User: The target is small ribosomal subunit protein uS15 from Verrucomicrobiota.

Target sequence: MTQGIDKQQIIEDFKINPKDTGSSEVQIALVTARIKHLTGHLKLHPKDFHSRKGLIALTNLRRKHLNYLKKKDLEKYNDMLQRLSLRR

Starting nanobody, numbered sequentially along the chain: EVQLVESGGGLVQPGGSLRLSCAASGVTGRIDIMGWFRQAPGKGREFVATHDNGKYKKRTNYADSVKGRFTISRDNAGNSVYLQMNSLRAEDTAVYYCLFKLLSEDEAGKYYDYWGQGTQVTVSS

Computed backbone of the complex, before any changes:
């Protein structure tokens, strides 16, 4: 269920650096929006085990992208945590 | 509410220079992104330059067509952004709009976009 996620707006918001190809920032932002949406869905449908499995997969994917960004650009990693209200 | 006012446009000869300014009023909180876009007659709005004012990293970016000729800068105290345009060409003729992106305090990862009214730049002999 992806209703309410404006993927194009998120891409535009985080791809404000037009030289950034396959940006970790865009991927982290997109996955974070999907996690938020799916978390809300599961509050209303707690027995949707397929979606719960998807939520776990998305959380792992975000961690992978965040770890990569941290290694490549610590300052940008810290900005992304702040902008998305994520903890270290 | 947040309002943006552009100024500094005008008519200039090829090779000339102009400096655009954009000032925000009504801003509470942090402006993450300031930028300039332009729209020529009959075309869509195109990216010109941005200043990313990240808490940890500051970055500027330019469209290839203006790189080396245009410089974006900001006044941190005044919530103003500037575009210094040098070596102007006829193809730079457009309405120039400033963009401020403010990060929502209530919803993580959400930006509010604010656009100015536009200022005309005309490059003609």
């Amino acid at each position: 269920m992806t209703q309410g996620i404006d993927k194009q707006q998120i891409i535009e918001d985080f791809k404000i650096n037009p030289k950034d190809t396959g940006s970790s920032e865009v991927q982290i932002a997109l996955v974070t929006a999907r996690i938020k949406h799916l978390t809300g869905h599961l509050k209303l449908h707690p027995k949707d085990f397929h979606s719960r499995k998807g939520l776990i997969a998305l959380t792992n994917l975000r961690r992978k992208h965040l770890n990569y960004l941290k290694k490549k650009d610590l300052e940008k990693y810290n900005d992304m945590l702040q902008r998305l209200s994520l903890r270290r | 509410e947040v309002q943006l006012v552009e100024s500094g446009g005008g008519l200039v000869q090829p090779g000339g220079s102009l400096r655009l300014s954009c000032a925000a009023s009504g801003v509470t909180g942090r402006i993450d992104i300031m930028g300039w876009f332009r729209q020529a007659p009959g075309k869509g709005r195109e990216f010109v330059a941005t200043h990313d004012n990240g808490k940890y990293k500051k970055r500027t970016n330019y469209a290839d067509s203006v790189k080396g000729r245009f410089t974006i800068s900001r006044d941190n105290a005044g919530n103003s952004v500037y575009l210094q345009m040098n070596s102007l060409r006829a193809e730079d003729t457009a309405v120039y709009y400033c963009l401020f992106k403010l990060l929502s305090e209530d919803e993580a990862g959400k930006y509010y976009d604010y656009w100015g009214q536009g200022t005309q730049v005309t490059v003609s002999s």

All structures and outcomes here are computed, not measured.

What does p.Asp52Tyr + p.Lys55Phe do to the binder?

Reply: In CDR2, Asp52 forms a salt bridge with target Arg83, and the Lys55 backbone hydrogen-bonds to target Asp79. The predicted effect is negative. Both new rings lie against Arg83, with Tyr52 hydrogen-bonding to it, but this may not repay the lost charge pair.

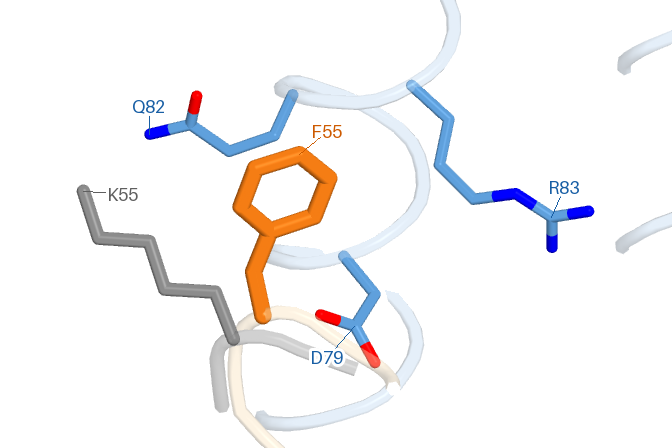
p.Lys55Phe, old side chain gray and new orange, with target Asp79, Gln82 and Arg83 in blue. In every panel, a dashed line is a polar contact in that particular model; a bond that most other predictions lack is treated as absent in the text.

User: And p.Thr50Ile + p.Tyr56Phe?

Reply: In CDR2, Thr50 grazes target Ile16, while Tyr56 rests on target Glu75, Asn78 and Asp79. The pair ranks worse. Ile50 sits more snugly against Ile16 and Phe56 keeps the tyrosine's partners, so the contacts don't explain the decline.

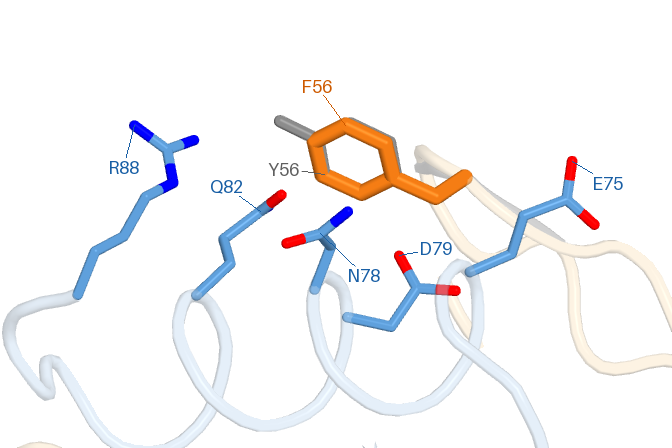
p.Tyr56Phe with target Glu75, Asn78 and Asp79.

User: What about p.Asp32Gln + p.Gly54His?

Reply: Asp32 in CDR1 makes a salt bridge to target Arg83, and Gly54 in CDR2 lightly brushes target Asp79 and Arg83. Predicted affinity decreases sharply, and no reliable complex emerges. Removing the charge or crowding the glycine's position could be responsible.

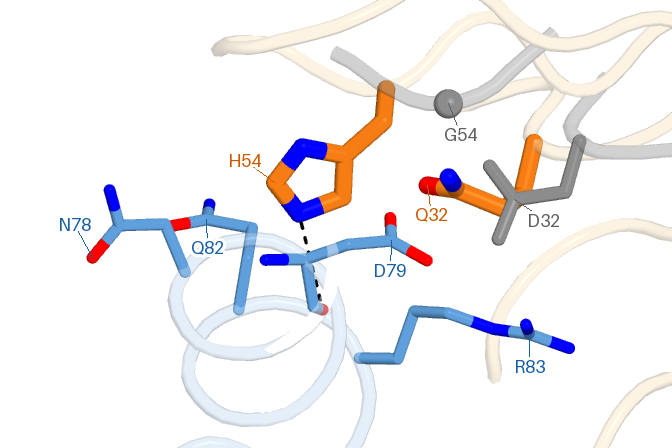
p.Asp32Gln + p.Gly54His with target Asp79, Gln82 and Arg83.

User: How does p.Asp32Asn + p.Lys57Thr fare?

Reply: Binder Asp32 pairs with target Arg83. Lys57 in CDR2 pairs with target Asp73, touches Glu75 and bonds to Asp79 through its backbone. The calculation strongly disfavors this step and cannot place the binder with confidence. Asparagine has aspartate's size without its charge, which may matter, though neither mutation is isolated.

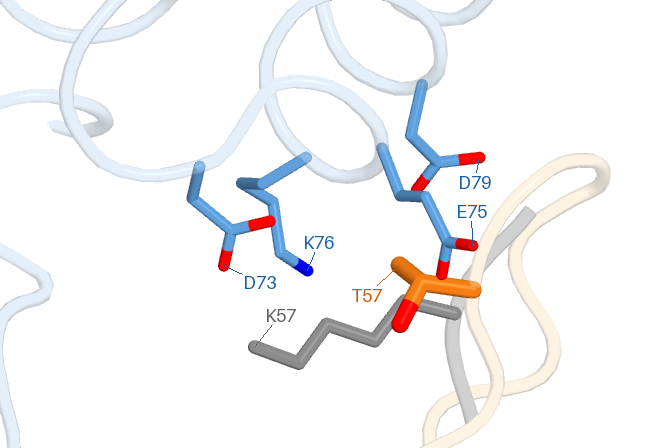
p.Lys57Thr with target Asp73, Glu75 and Asp79.

User: What happens with p.Lys57Gly + p.Ala108Pro?

Reply: Binder Lys57 bridges to target Asp73, and Ala108 in CDR3 touches target Leu84. The variant ranks far worse, with an uncertain binding geometry. Glycine loosens a backbone and proline restricts it, so either could disturb its loop.

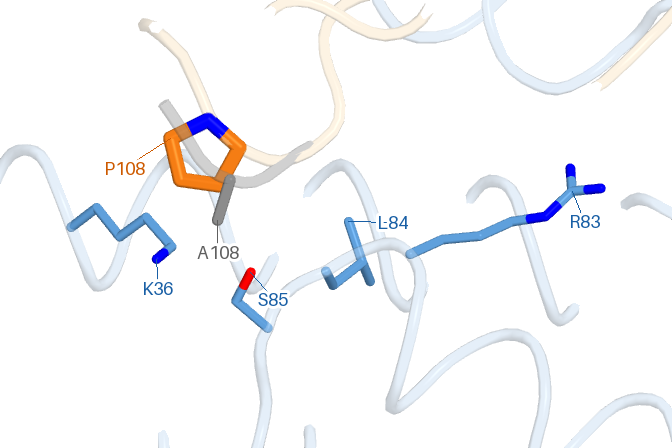
p.Ala108Pro with target Arg83, Leu84 and Ser85.

User: And p.Tyr56Lys + p.Tyr111Leu?

Reply: Binder Tyr56 lies along the target helix at Glu75, Asn78 and Asp79. Tyr111 in CDR3 covers target Asp13 and Phe14 and hydrogen-bonds to Arg83. These mutations are expected to reduce affinity greatly. No dependable arrangement is found, perhaps because two broad aromatic surfaces disappear.

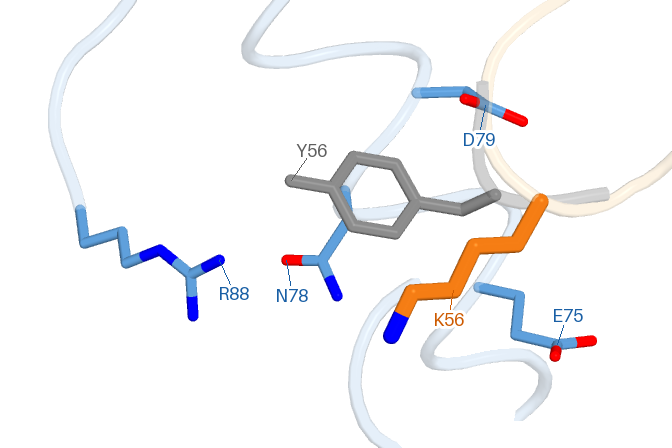
p.Tyr56Lys overlaid on the parent pose, with target Glu75, Asn78 and Asp79.

User: What about p.Tyr56Glu + p.Tyr111Asn?

Reply: The same binder rings are replaced, one by target Asp79 and one by target Phe14. The predicted effect is strongly negative, leaving the contacts unresolved. Beyond the lost packing, Glu56 might be repelled by the acidic target surface.

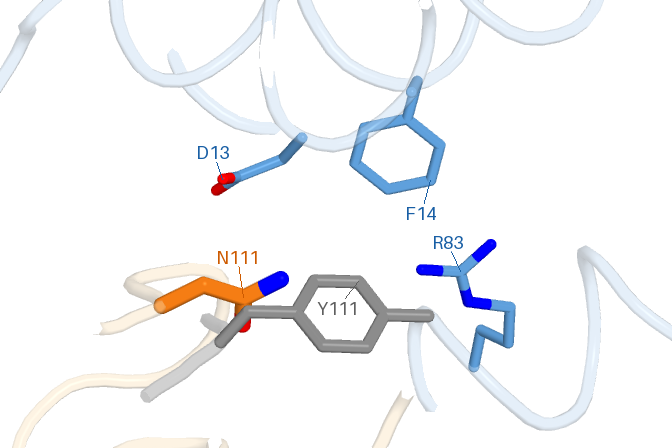
p.Tyr111Asn with target Asp13, Phe14 and Arg83.

User: What does p.Asp52Glu + p.Lys57Met do?

Reply: Binder Asp52 and Lys57 pair with target Arg83 and Asp73, respectively. Predicted affinity decreases. The longer Glu52 switches to target Lys76, and Met57 rests on target Glu75 and Lys76. Binder Asp32 also loses Arg83, so leaving that arginine without either acid is a plausible cost.

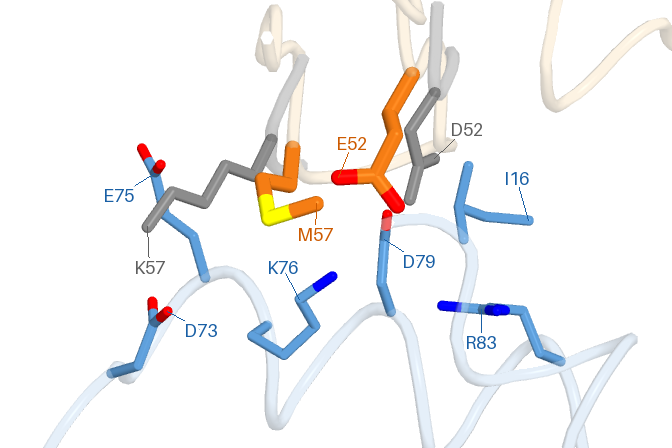
p.Asp52Glu + p.Lys57Met with target Asp73, Lys76 and Arg83.

User: And p.Asp52Tyr + p.Arg59Glu?

Reply: Binder Asp52 pairs with target Arg83. Arg59 in CDR2 bridges to target Glu25 but presses against the similarly charged Lys76. Predicted affinity increases, and this becomes the parent sequence. Tyr52 contacts target Ile16 and Arg83 and hydrogen-bonds to Asp79, while Glu59 touches Ile16 and pairs with Lys76. Since Tyr52 also appears in a disfavored pair, turning repulsion into attraction at 59 is the likelier explanation, though the two may cooperate.

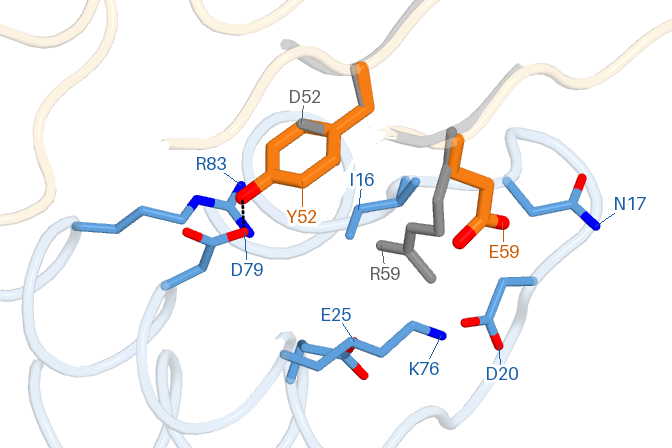
p.Asp52Tyr + p.Arg59Glu with target Ile16, Glu25, Lys76, Asp79 and Arg83.

User: How about p.Ile33Val + p.Gly109Ser?

Reply: Ile33 in CDR1 now skims target Asp13 and Lys15, and Gly109 in CDR3 bonds backbone to backbone with target Arg83. This ranks worse than the new parent. Val33 has no stable partner, and Ser109 adds a hydrogen bond to target Lys36. Binder Asp32 loses its salt bridge and Ala108 its packing, which may outweigh that gain.

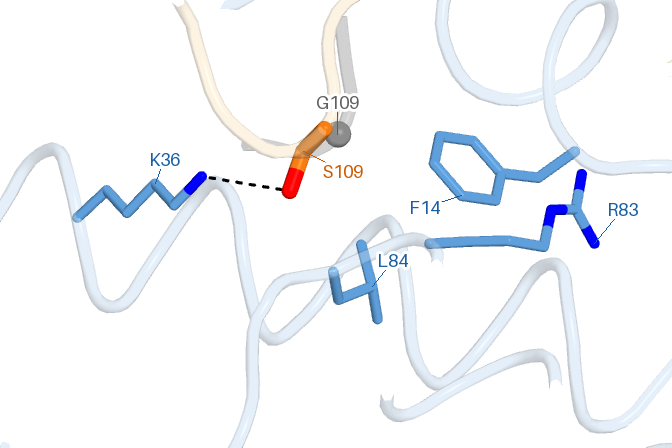
p.Gly109Ser with target Lys36, Arg83 and Leu84.

User: What follows from p.Tyr52Leu + p.Gly109Val?

Reply: Binder Tyr52 spans target Ile16, Asp79 and Arg83, while Gly109 holds the Arg83 backbone. The step is heavily disfavored. Leu52 keeps only Ile16, and Val109 meets target Thr32, Ala33 and Leu84. Hydrogen bonds vanish at both positions, as does binder Asp32's salt bridge, and hydrophobic contact apparently cannot compensate.

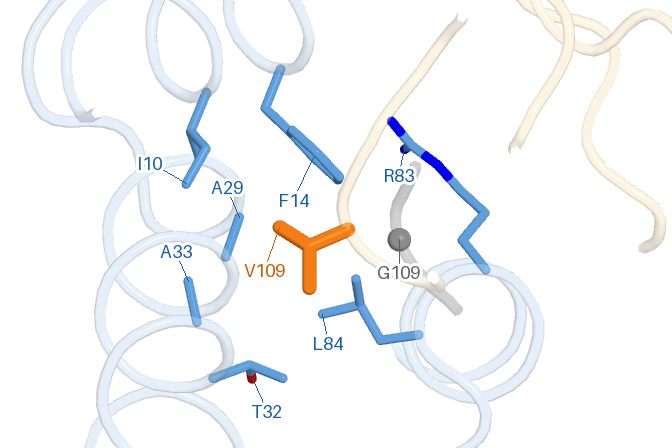
p.Gly109Val with target Thr32, Ala33, Arg83 and Leu84.

User: And p.Thr50Ile + p.Tyr111Lys?

Reply: Binder Thr50 just reaches target Ile16 and Pro18, and Tyr111 contacts target Asp13, Phe14 and Arg83. Predicted affinity decreases steeply, with no trustworthy placement. Lysine probably suits this site poorly, lacking a ring and bringing positive charge near Arg83.

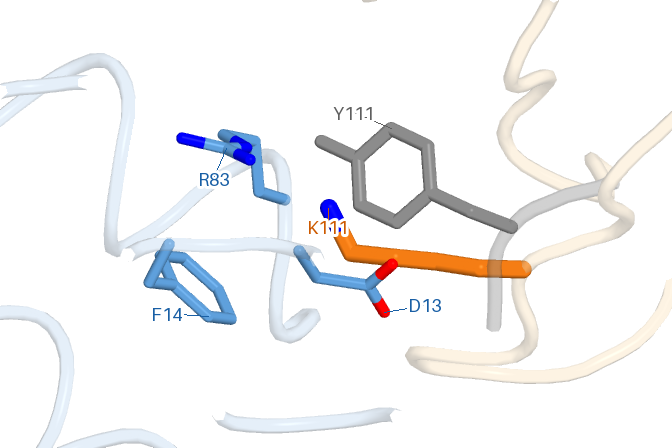
p.Tyr111Lys with target Asp13, Phe14 and Arg83.

User: What about p.Lys57Tyr + p.Lys101Tyr?

Reply: Binder Lys57 pairs with target Asp73, and Lys101 in CDR3 with target Asp13. The result ranks far worse, and its binding mode is unclear. Tyrosine can preserve neither salt bridge, and its bulk may also be hard to accommodate.

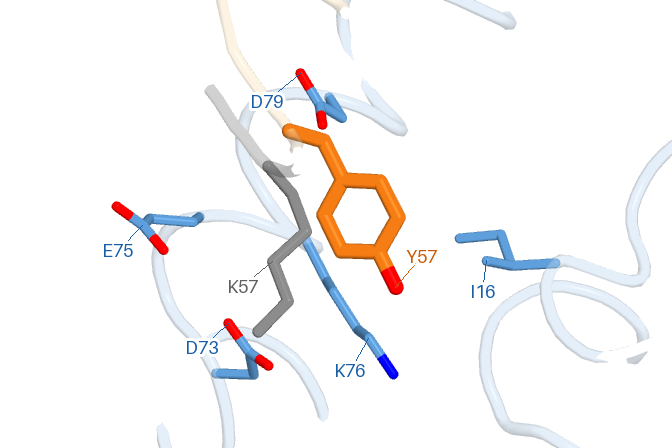
p.Lys57Tyr overlaid on the parent pose, with target Asp73, Glu75 and Lys76.

User: How does p.Glu59Asp + p.Asp113Glu fare?

Reply: Binder Glu59 touches target Ile16 and pairs with Lys76, while Asp113 in CDR3 sits near another acid, target Asp13. The predicted effect is negative. Asp59 keeps Ile16 but loses the salt bridge, presumably for lack of reach, and Glu113 remains close to Asp13.

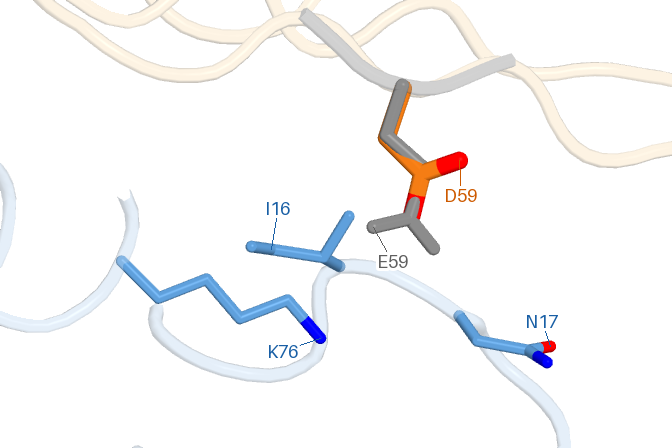
p.Glu59Asp with target Ile16, Asn17 and Lys76.

User: And p.Asp32Thr + p.Glu107Asp?

Reply: Binder Asp32 bridges to target Arg83, whereas Glu107 in CDR3 has no consistent partner. This is expected to reduce affinity substantially, and the complex is too uncertain to read. Losing the acid at 32 seems the likelier cause.

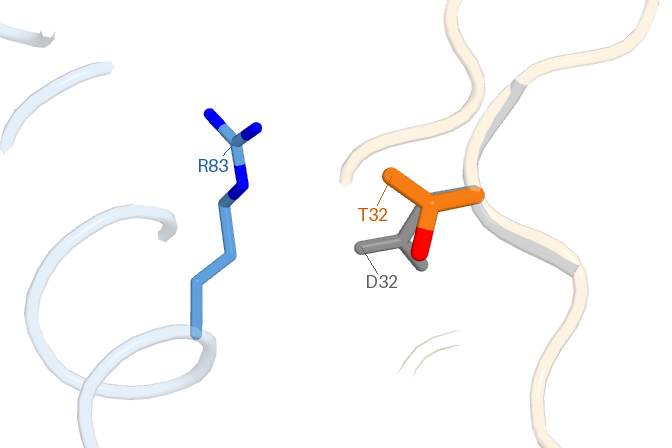
p.Asp32Thr overlaid on the parent pose, with target Arg83.

User: What does p.Ala108Gln + p.Tyr111Arg do?

Reply: Binder Ala108 touches target Leu84, and Tyr111 lies among target Asp13, Phe14 and Arg83. The calculation strongly disfavors the pair. Gln108 shifts to target Ser85. Arg111 still reaches Asp13 and Phe14, but probably repels nearby Arg83.

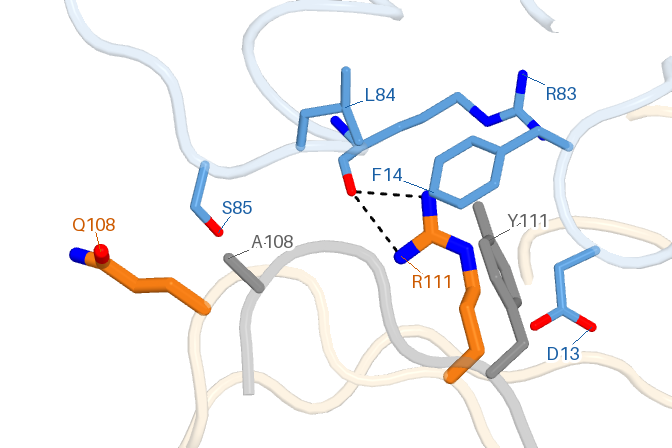
p.Ala108Gln + p.Tyr111Arg with target Asp13, Phe14, Arg83 and Ser85.

User: How about p.Asp32Asn + p.Tyr52Asn?

Reply: Both binder residues contact target Arg83, and Tyr52 also engages target Ile16 and Asp79. Predicted affinity decreases greatly, without a credible bound structure. The missing charge and the missing ring could both contribute.

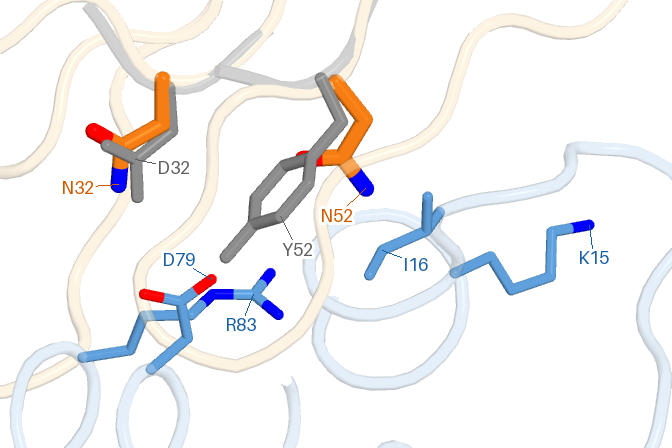
p.Asp32Asn + p.Tyr52Asn overlaid on the parent pose, with target Ile16, Asp79 and Arg83.

User: And p.Lys57Ser + p.Tyr111Phe?

Reply: Binder Lys57 pairs with target Asp73 and contacts Glu75, Lys76 and Asp79. Binder Tyr111 covers target Asp13 and Phe14 and hydrogen-bonds to Arg83. The predicted effect is positive, and both mutations are kept. Ser57 gives up the salt bridge but adds a hydrogen bond to Asp79 alongside the backbone one. Phe111 retains the packing without the bond to Arg83, suggesting that the ring matters more than the hydroxyl. Binder Thr50 and Asn61 also settle against target Pro18. Neither mutation can be credited alone.

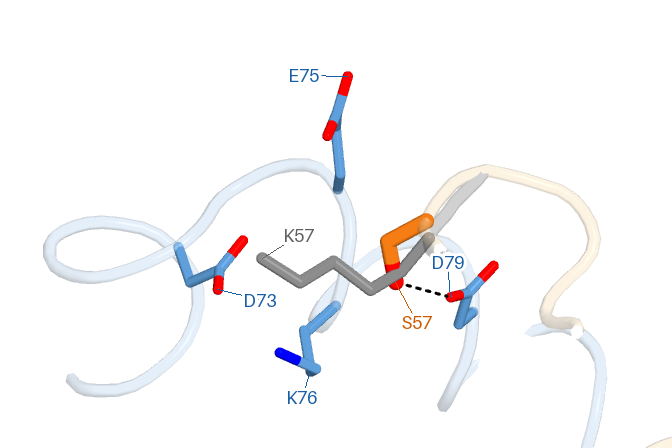
p.Lys57Ser with target Asp73, Glu75, Lys76 and Asp79.

User: Which design ranks best overall?

Reply: The one carrying p.Asp52Tyr + p.Lys57Ser + p.Arg59Glu + p.Tyr111Phe. It ranks far better than the start, with a confidently predicted interface.

Its sequence: EVQLVESGGGLVQPGGSLRLSCAASGVTGRIDIMGWFRQAPGKGREFVATHYNGKYSKETNYADSVKGRFTISRDNAGNSVYLQMNSLRAEDTAVYYCLFKLLSEDEAGKFYDYWGQGTQVTVSS

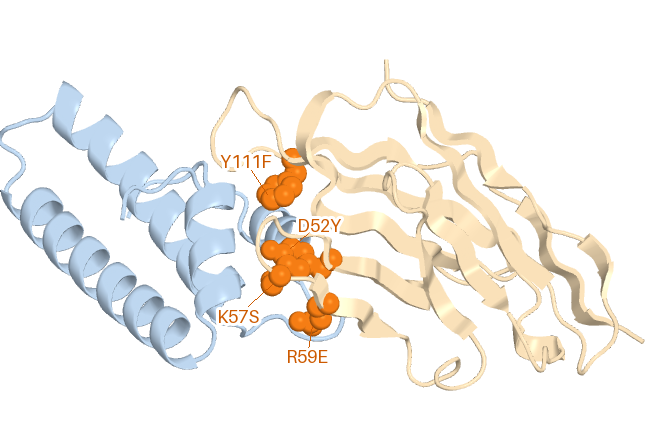
The final complex, target pale blue and binder pale orange, with side chains that differ from the start as orange spheres.

User: What does this target want from a binder?

Reply: The predictions favor aspartate at binder position 32 facing target Arg83, and glutamate at 59, long enough to reach target Lys76. Around target Asp79, they favor hydrogen bonds from the CDR2 backbone, Tyr52 and Ser57, with Tyr56 lying along the helix. In CDR3, they favor an aromatic ring at 111 against target Asp13 and Phe14, lysine at 101 paired with Asp13, and glycine at 109 beside the Arg83 backbone.

They disfavor designs that neutralize binder position 32, remove the ring at 111, shorten Glu59 or enlarge Gly109. Because every step changes two residues, these preferences for individual positions remain inferences.